# Exploring a minibinder's interface with a DUF6933 protein

Target, a DUF6933 domain-containing protein from Bacillota: MFIECTKKCSEAMKIKTNDVVPMKREPFYEWHANLFMFDRRKGVILMNNQTRYCIVLYGLKAEHFKKFESIVLSAIRETFLAEGFSENKVDTYMDNCGEVIYTKTHDRSILSQISEFLISITWEIEEFIPNDHLNLIELNRWVGNNLMCGTLGYAHPIDLLNKEMSKIEA

Starting minibinder, 83 residues: QRTFYGYAVARFAQLVEVASGDAERGREIAERFLAEQGITSDEDVEALTFDEERRVYDTFLLEELGLDSEELIEEFFKKVARR

Predicted complex (target, then binder):
């Protein structure tokens, strides 16, 4: 699984991104990640390259950035289960992710979508905090159901996620 | 009924308006750009793969709007979202 980090995000993680370019891109197993600030606390938004579905992590401290990989993988699994996908389909998705690799971003359209979504998310995020969980699952579901994503037509991220998950044999 | 081409034109026209302040020119520039990409109808938009859509959009942001850094993209689209 590729996590394509903005400069801000990789600096917060204190990592050097890998320069690997995949021979074939698999956008459903690739996510763009950007750092944001809200109410003086750090968050990370991950946006799926294929579906534009978002995972919003909030209240991240230095200790969380040290174990960021496990936090992201758990957040994806938890959120997909909350969307009502079968445990078998979610397990298959997570198995197909493979090793997590951190790279630079490559897609201006996804970066632009993250920036637009963050404006709406910062308006809504107060409804979902304070929260004793870093992964704002119900915010993630709200974003996926209510925001329009950046195909040249229109779609909600959940519609595109449903389409991709339906292709998984489990 | 929504038209796929109509939405594409309106989207790019909006971005041109935010960049230039000129609403009247936005549609003309959007239609010219889409035509340069071979896109002039709903059928053309519907035929795009997901990767092709992203590349068309990426090309527009770089070549028409000059957004060649993460910082410029972020700042520009904050303005777009606030409209």
């Amino acid at each position: 699984m590729f996590i394509e980090c903005t400069k801000k995000c990789s600096e917060a993680m204190k990592i050097k991104t890998n320069d690997v370019v995949p021979m074939k891109r698999e956008p459903f197993y690739e996510w763009h990640a950007n750092l944001f600030m809200f109410d003086r606390r750090k968050g990370v938004i991950l946006m799926n390259n294929q579906t534009r579905y978002c995972i919003v992590l909030y209240g991240l401290k230095a200790e969380h950035f040290k174990k960021f990989e496990s936090i992201v993988l758990s957040a994806i699994r938890e959120t997909f289960l909350a969307e009502g996908f079968s445990e078998n389909k979610v397990d298959t998705y997570m198995d197909n992710c493979g090793e997590v690799i951190y790279t630079k971003t490559h897609d201006r359209s996804i970066l632009s979508q993250i920036s637009e979504f963050l404006i709406s998310i910062t308006w809504e995020i107060e409804e979902f905090i304070p929260n004793d969980h870093l992964n704002l699952i119900e915010l993630n579901r709200w974003v996926g159901n209510n925001l329009m994503c950046g195909t040249l037509g229109y779609a909600h991220p959940i519609d595109l996620l449903n389409k991709e998950m339906s292709k998984i044999e489990a | 009924q929504r038209t796929f081409y109509g939405y594409a034109v309106a989207r790019f026209a909006q971005l041109v308006e935010v960049a230039s302040g000129d609403a009247e020119r936005g549609r003309e520039i959007a239609e010219r750009f889409l035509a340069e990409q071979g896109i002039t109808s709903d059928e053309d938009v519907e035929a795009l793969t997901f990767d092709e859509e992203r590349r068309v959009y990426d090309t527009f942001l770089l070549e028409e709007l000059g957004l060649d850094s993460e910082e410029l993209i972020e700042e520009f689209f904050k303005k777009v979202a606030r409209r």

The site centres on a target helix bearing Arg108, Ser109, Ser112, Glu116 and Ile119, which meets binder helices 4 and 5. The binder also reaches the target's Thr151–Leu152 loop and a polar patch around Thr6, Lys7, Lys8 and Thr105. Below, residues belong to the binder unless marked as the target's.

All structures and changes in binding here are predicted, not measured.

## Step 1: V56I, L62R

How do V56I and L62R look for binding?

Result: Poor; predicted binding deteriorates sharply, and the starting design remains the current lead. Val56 only grazes target Leu152, while Leu62 rests against target Arg108. The variant cannot be placed reliably, but Arg62 may repel that arginine.

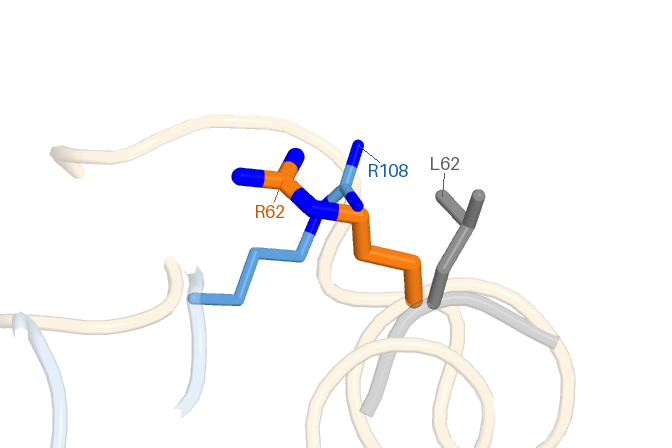
L62R overlaid on the earlier pose near target Arg108, with the old side chain gray, the new orange and target residues blue. Dashes in these pictures mark polar contacts in a single prediction; the text follows the consensus of the predictions, so the two can differ.

## Step 2: F12Y, Y57K, L61I

Is predicted binding lower or higher after F12Y, Y57K and L61I?

Result: Much lower, so the lead stands. Phe12, Tyr57 and Leu61 touch target Leu152, Ser109 and Arg108 respectively. With no dependable model of the new contacts, the cause is unclear.

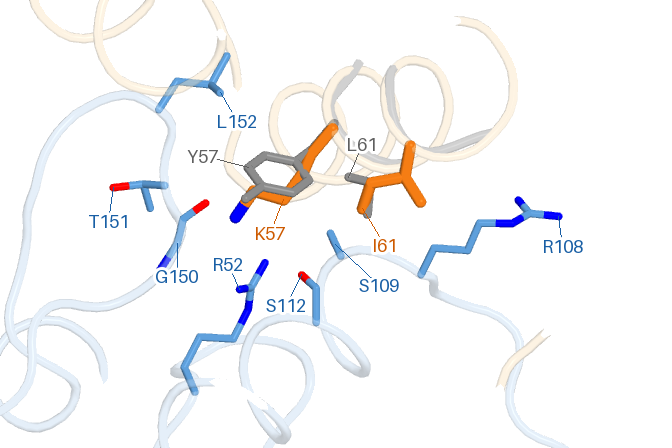
Y57K and L61I overlaid on the earlier pose near target Arg108, Ser109 and Ser112.

## Step 3: F12Y, D58Q

Is the F12Y, D58Q variant expected to bind less or more avidly than the current lead?

Result: Less avidly, and it is dropped. Tyr12 keeps the contact with target Leu152, but Gln58 loses Asp58's salt bridge to target Arg108 and hydrogen bond to its backbone. That loss probably outweighs new packing by Val45 and Phe50.

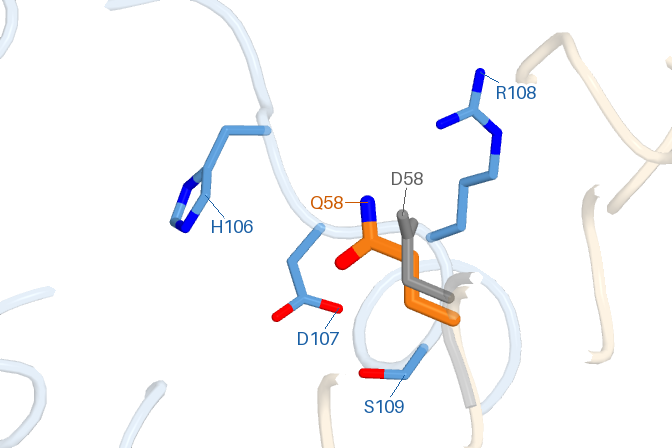
D58Q beside target His106, Asp107, Arg108 and Ser109.

## Step 4: L48D, E70D

Does the L48D, E70D variant show enhanced predicted affinity?

Result: No, greatly diminished; the lead is unchanged. Loop residue Leu48 skims target Leu152, and Glu70 hydrogen-bonds to the target's Thr105 and Lys7 backbone. No convincing complex emerges; either a charge beside leucine or a shorter reach at 70 could be responsible.

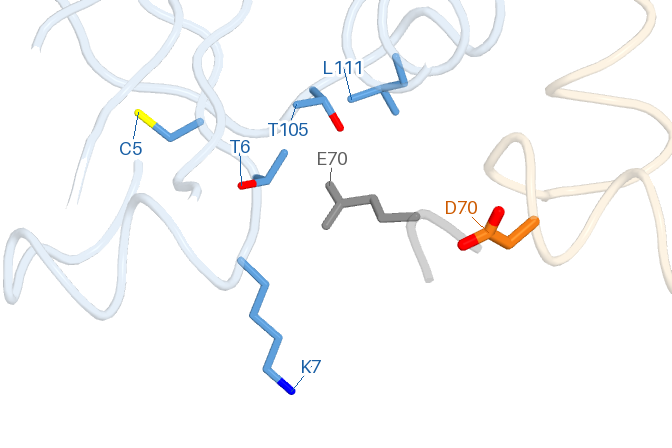
E70D overlaid on the earlier pose near target Thr6, Lys7 and Thr105.

## Step 5: R54M, Y57K

Do R54M and Y57K favour binding or disfavour it?

Result: They favour it in the prediction, and both are kept. On helix 4, Met54 trades Arg54's salt bridge with target Asp107 for packing against target Arg52 and Ser109. Lys57 still touches target Ser109, and adds a hydrogen bond to target Ser112 and a salt bridge to target Glu116. Nearby, Phe50 shifts onto target Arg52, Cys149 and Leu160. The new charge pairing and nonpolar packing may both help.

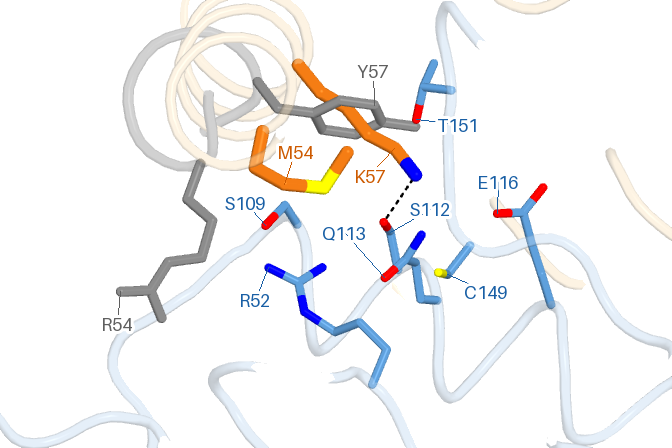
R54M and Y57K with target Arg52, Ser109, Ser112 and Glu116.

## Step 6: E53L, K57F, I73T

How does predicted affinity change with E53L, K57F and I73T?

Result: It falls steeply, and none is kept. The binding geometry is uncertain, but leucine cannot reproduce Glu53's hydrogen bonds to the target's Thr151–Leu152 backbone, nor phenylalanine Lys57's salt bridge. Threonine also offers target Leu111 less nonpolar surface than Ile73.

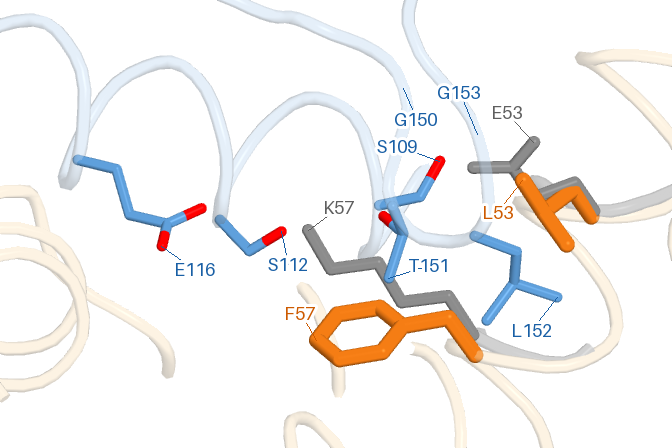
K57F and E53L overlaid on the earlier pose near target Glu116, Thr151 and Leu152.

## Step 7: A8D, L62D, A81R

How do A8D, L62D and A81R look for binding?

Result: Poor; modelled binding deteriorates badly, and the lead stays. Ala8, Leu62 and Ala81 lie by target Leu152, Arg108 and Ile119 respectively. Charges may disrupt this packing, though no trustworthy structure confirms it.

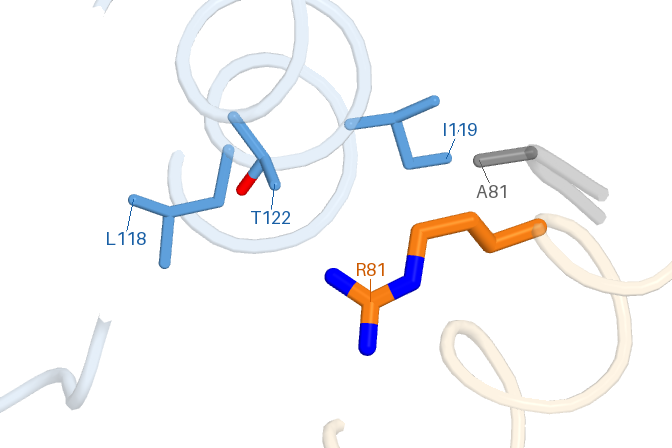
A81R near target Leu118, Ile119 and Thr122.

## Step 8: R2A, F12Y

Is predicted binding lower or higher after R2A and F12Y?

Result: Higher, and both mutations carry forward. Position 2 makes no lasting target contact before or after, and Tyr12 on helix 1 meets target Leu152 as Phe12 does. The contacts do not explain the gain.

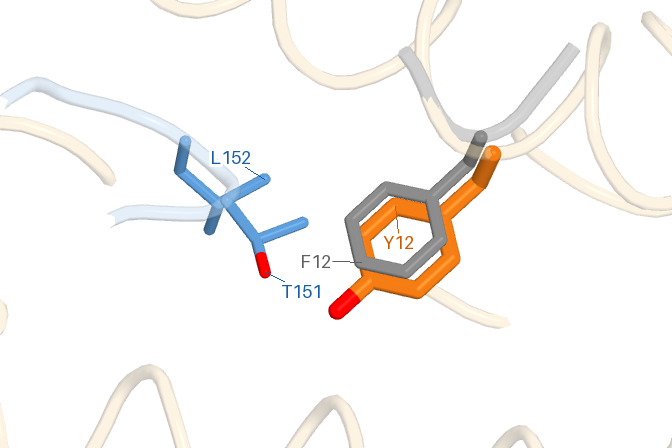
F12Y beside target Thr151 and Leu152.

## Step 9: E53R, A81P

Is the E53R, A81P variant expected to bind less or more avidly than the current lead?

Result: Far less avidly, so it is discarded. Its placement is unresolved. Arginine probably cannot replace Glu53's hydrogen bonds to the target loop, and proline may distort helix 5 where Ala81 meets target Ile119.

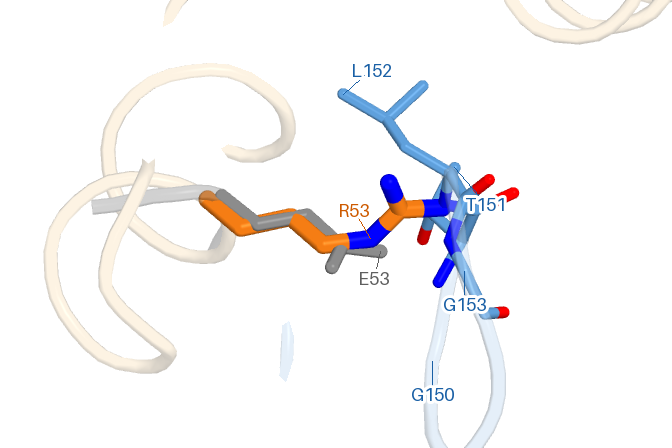
E53R overlaid on the earlier pose near target Gly150 to Gly153.

## Step 10: A8Q, L61I, E70D

Does the A8Q, L61I, E70D variant show enhanced predicted affinity?

Result: Yes, enhanced, and it becomes the current lead. Gln8 exchanges Ala8's packing against target Leu152 for a hydrogen bond to target Thr151, and Glu53 shifts the same way. Ile61 and Asp70 preserve their predecessors' contacts. On helix 5, Glu74 gains a hydrogen bond to target Asn34, and Lys78 reaches target Ile119. No single mutation can be credited, but L61I and E70D, both in earlier losing combinations, are evidently tolerated here.

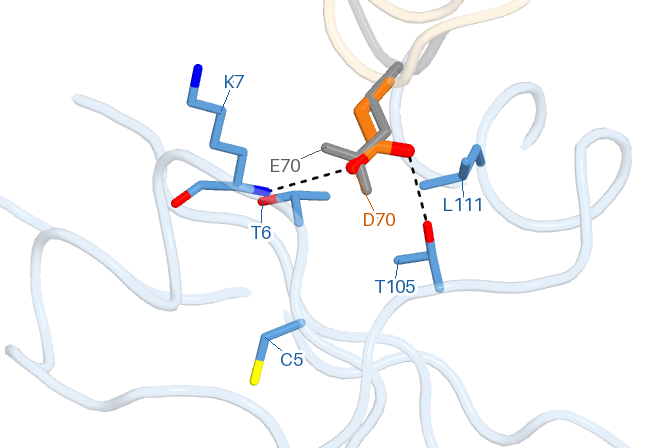
E70D with target Thr6, Lys7 and Thr105.

## Step 11: E74Q, K78W, A81F

Do E74Q, K78W and A81F favour binding or disfavour it?

Result: They strongly disfavour predicted binding and are left behind. No reliable complex forms. Glutamine lacks the charge for Glu74's salt bridge to target Lys8, and large rings at 78 and 81 may crowd target Ile119.

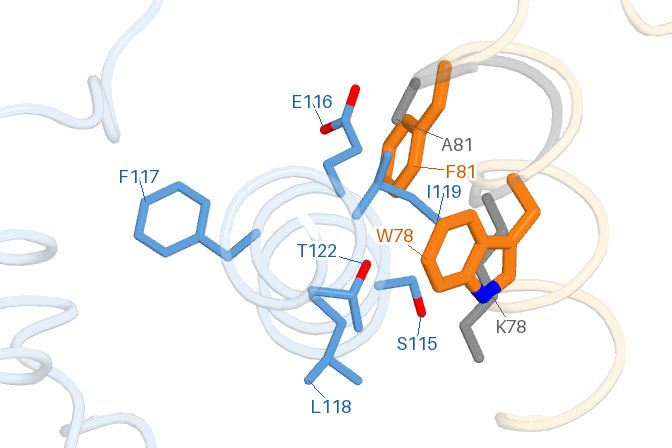
A81F and K78W overlaid on the earlier pose near target Ser115, Glu116 and Ile119.

## Step 12: L62A, I73V

How does predicted affinity change with L62A and I73V?

Result: It falls sharply; the lead holds. Both smaller residues still touch target Arg108, and Val73 still reaches target Leu111 and Ser112, but Asp58's backbone loses its hydrogen bond to that arginine. Trimming the side chains plausibly loosens the fit around it.

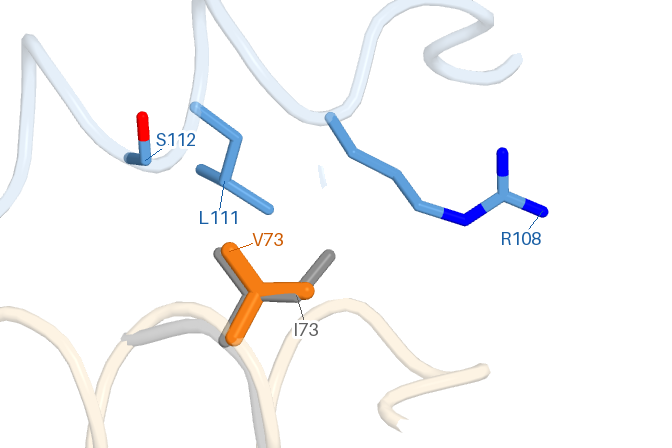
I73V against target Arg108, Leu111 and Ser112.

## Step 13: Q8A, V80F

How do Q8A and V80F look for binding?

Result: Promising: predicted binding improves, and both are adopted. Restoring Ala8 swaps the hydrogen bond to target Thr151 for packing against target Leu152, whose backbone Glu53 engages again. Phe80 lies against target Glu116, which Val80 hardly reaches. Either change could improve the fit.

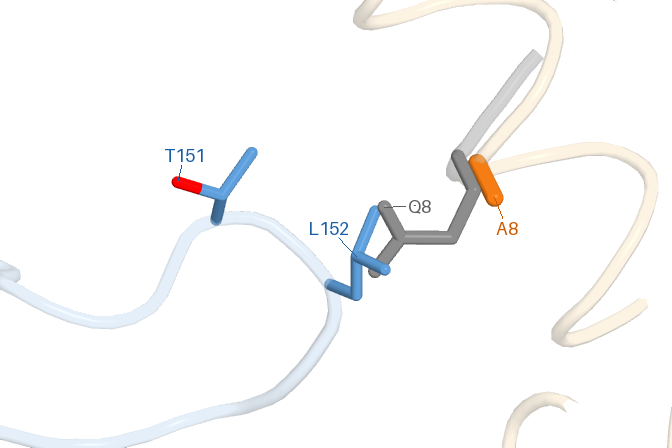
Q8A beside target Thr151 and Leu152.

## Step 14: D58T, L62Q, F80Y

Is predicted binding lower or higher after D58T, L62Q and F80Y?

Result: Much lower, and the lead is retained. The variant finds no well-defined position. Losing Asp58's charge and Leu62's nonpolar surface at target Arg108 is a likely cause, though Tyr80 near target Glu116 may contribute.

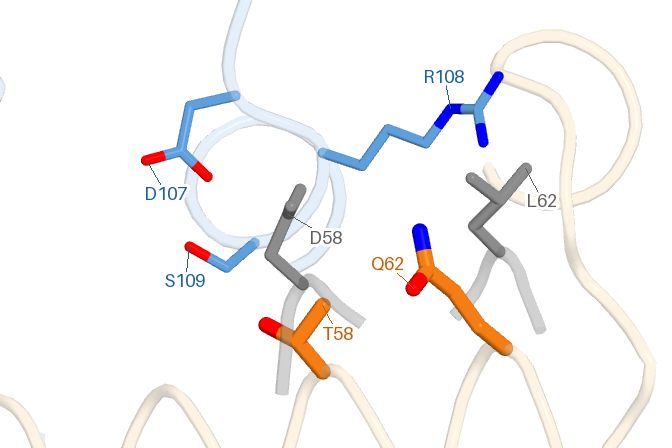
D58T and L62Q near target Asp107, Arg108 and Ser109.

## Step 15: D70F, F77N

Is the D70F, F77N variant expected to bind less or more avidly than the current lead?

Result: Far less avidly; neither mutation is kept. The new contacts are uncertain, but phenylalanine cannot make Asp70's hydrogen bonds in the polar patch, and asparagine lacks the ring that Phe77 lays across target Ser112 and Glu116.

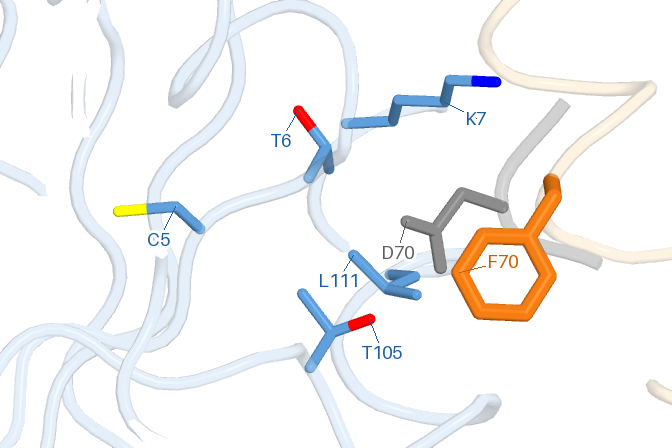
D70F near target Thr6, Lys7 and Thr105.

## Step 16: D51M, K78Y

Does the D51M, K78Y variant show enhanced predicted affinity?

Result: No, greatly diminished, so the lead stands. Asp51 merely brushes target Gln50, while Lys78 rests against target Ser115 and Ile119. A ring at 78 may fit badly, as suspected in step 11, but without a credible pose this remains conjecture.

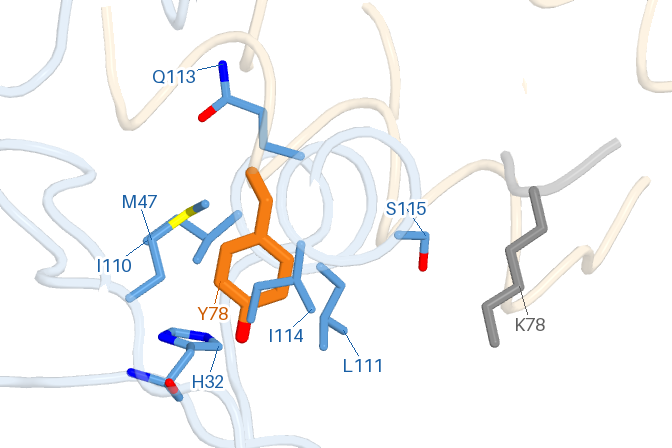
K78Y overlaid on the earlier pose near target Leu111, Ile114 and Ser115.

## What does this target want from a binder?

The best design comes from step 13. It carries R2A, F12Y, R54M, Y57K, L61I, E70D and V80F, and is predicted to bind far better than the start.

Final sequence: QATFYGYAVARYAQLVEVASGDAERGREIAERFLAEQGITSDEDVEALTFDEEMRVKDTFILEELGLDSDELIEEFFKKFARR

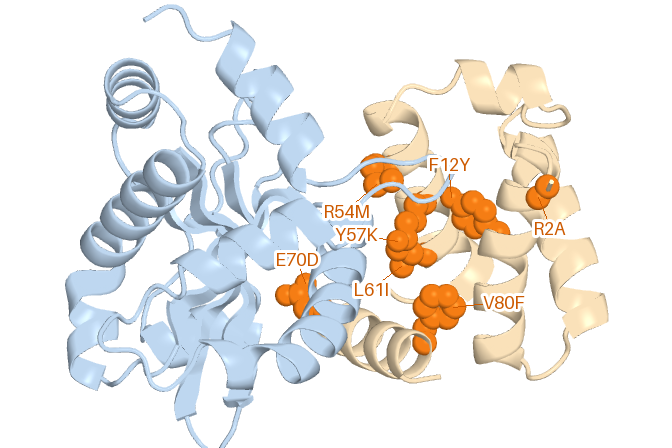
The final complex, with the target pale blue, the binder pale orange and side chains that differ from the start as orange spheres.

Because mutations come in groups, individual preferences are inferred. Around target Arg108, the predictions favour an acid at 58 and full-sized aliphatic side chains at 61, 62 and 73. At target Glu116, they favour lysine at 57 and phenylalanines at 77 and 80.

The target's Thr151–Leu152 loop suits a hydrogen-bonding Glu53 and a small Ala8, while nonpolar Phe50 and Met54 cover target Arg52. Acids at 70 and 74 complement the polar patch.

The predictions argue against combinations that remove these acids, shrink the side chains around target Arg108 or make them polar, or put rings at 78 or 81 beside target Ile119.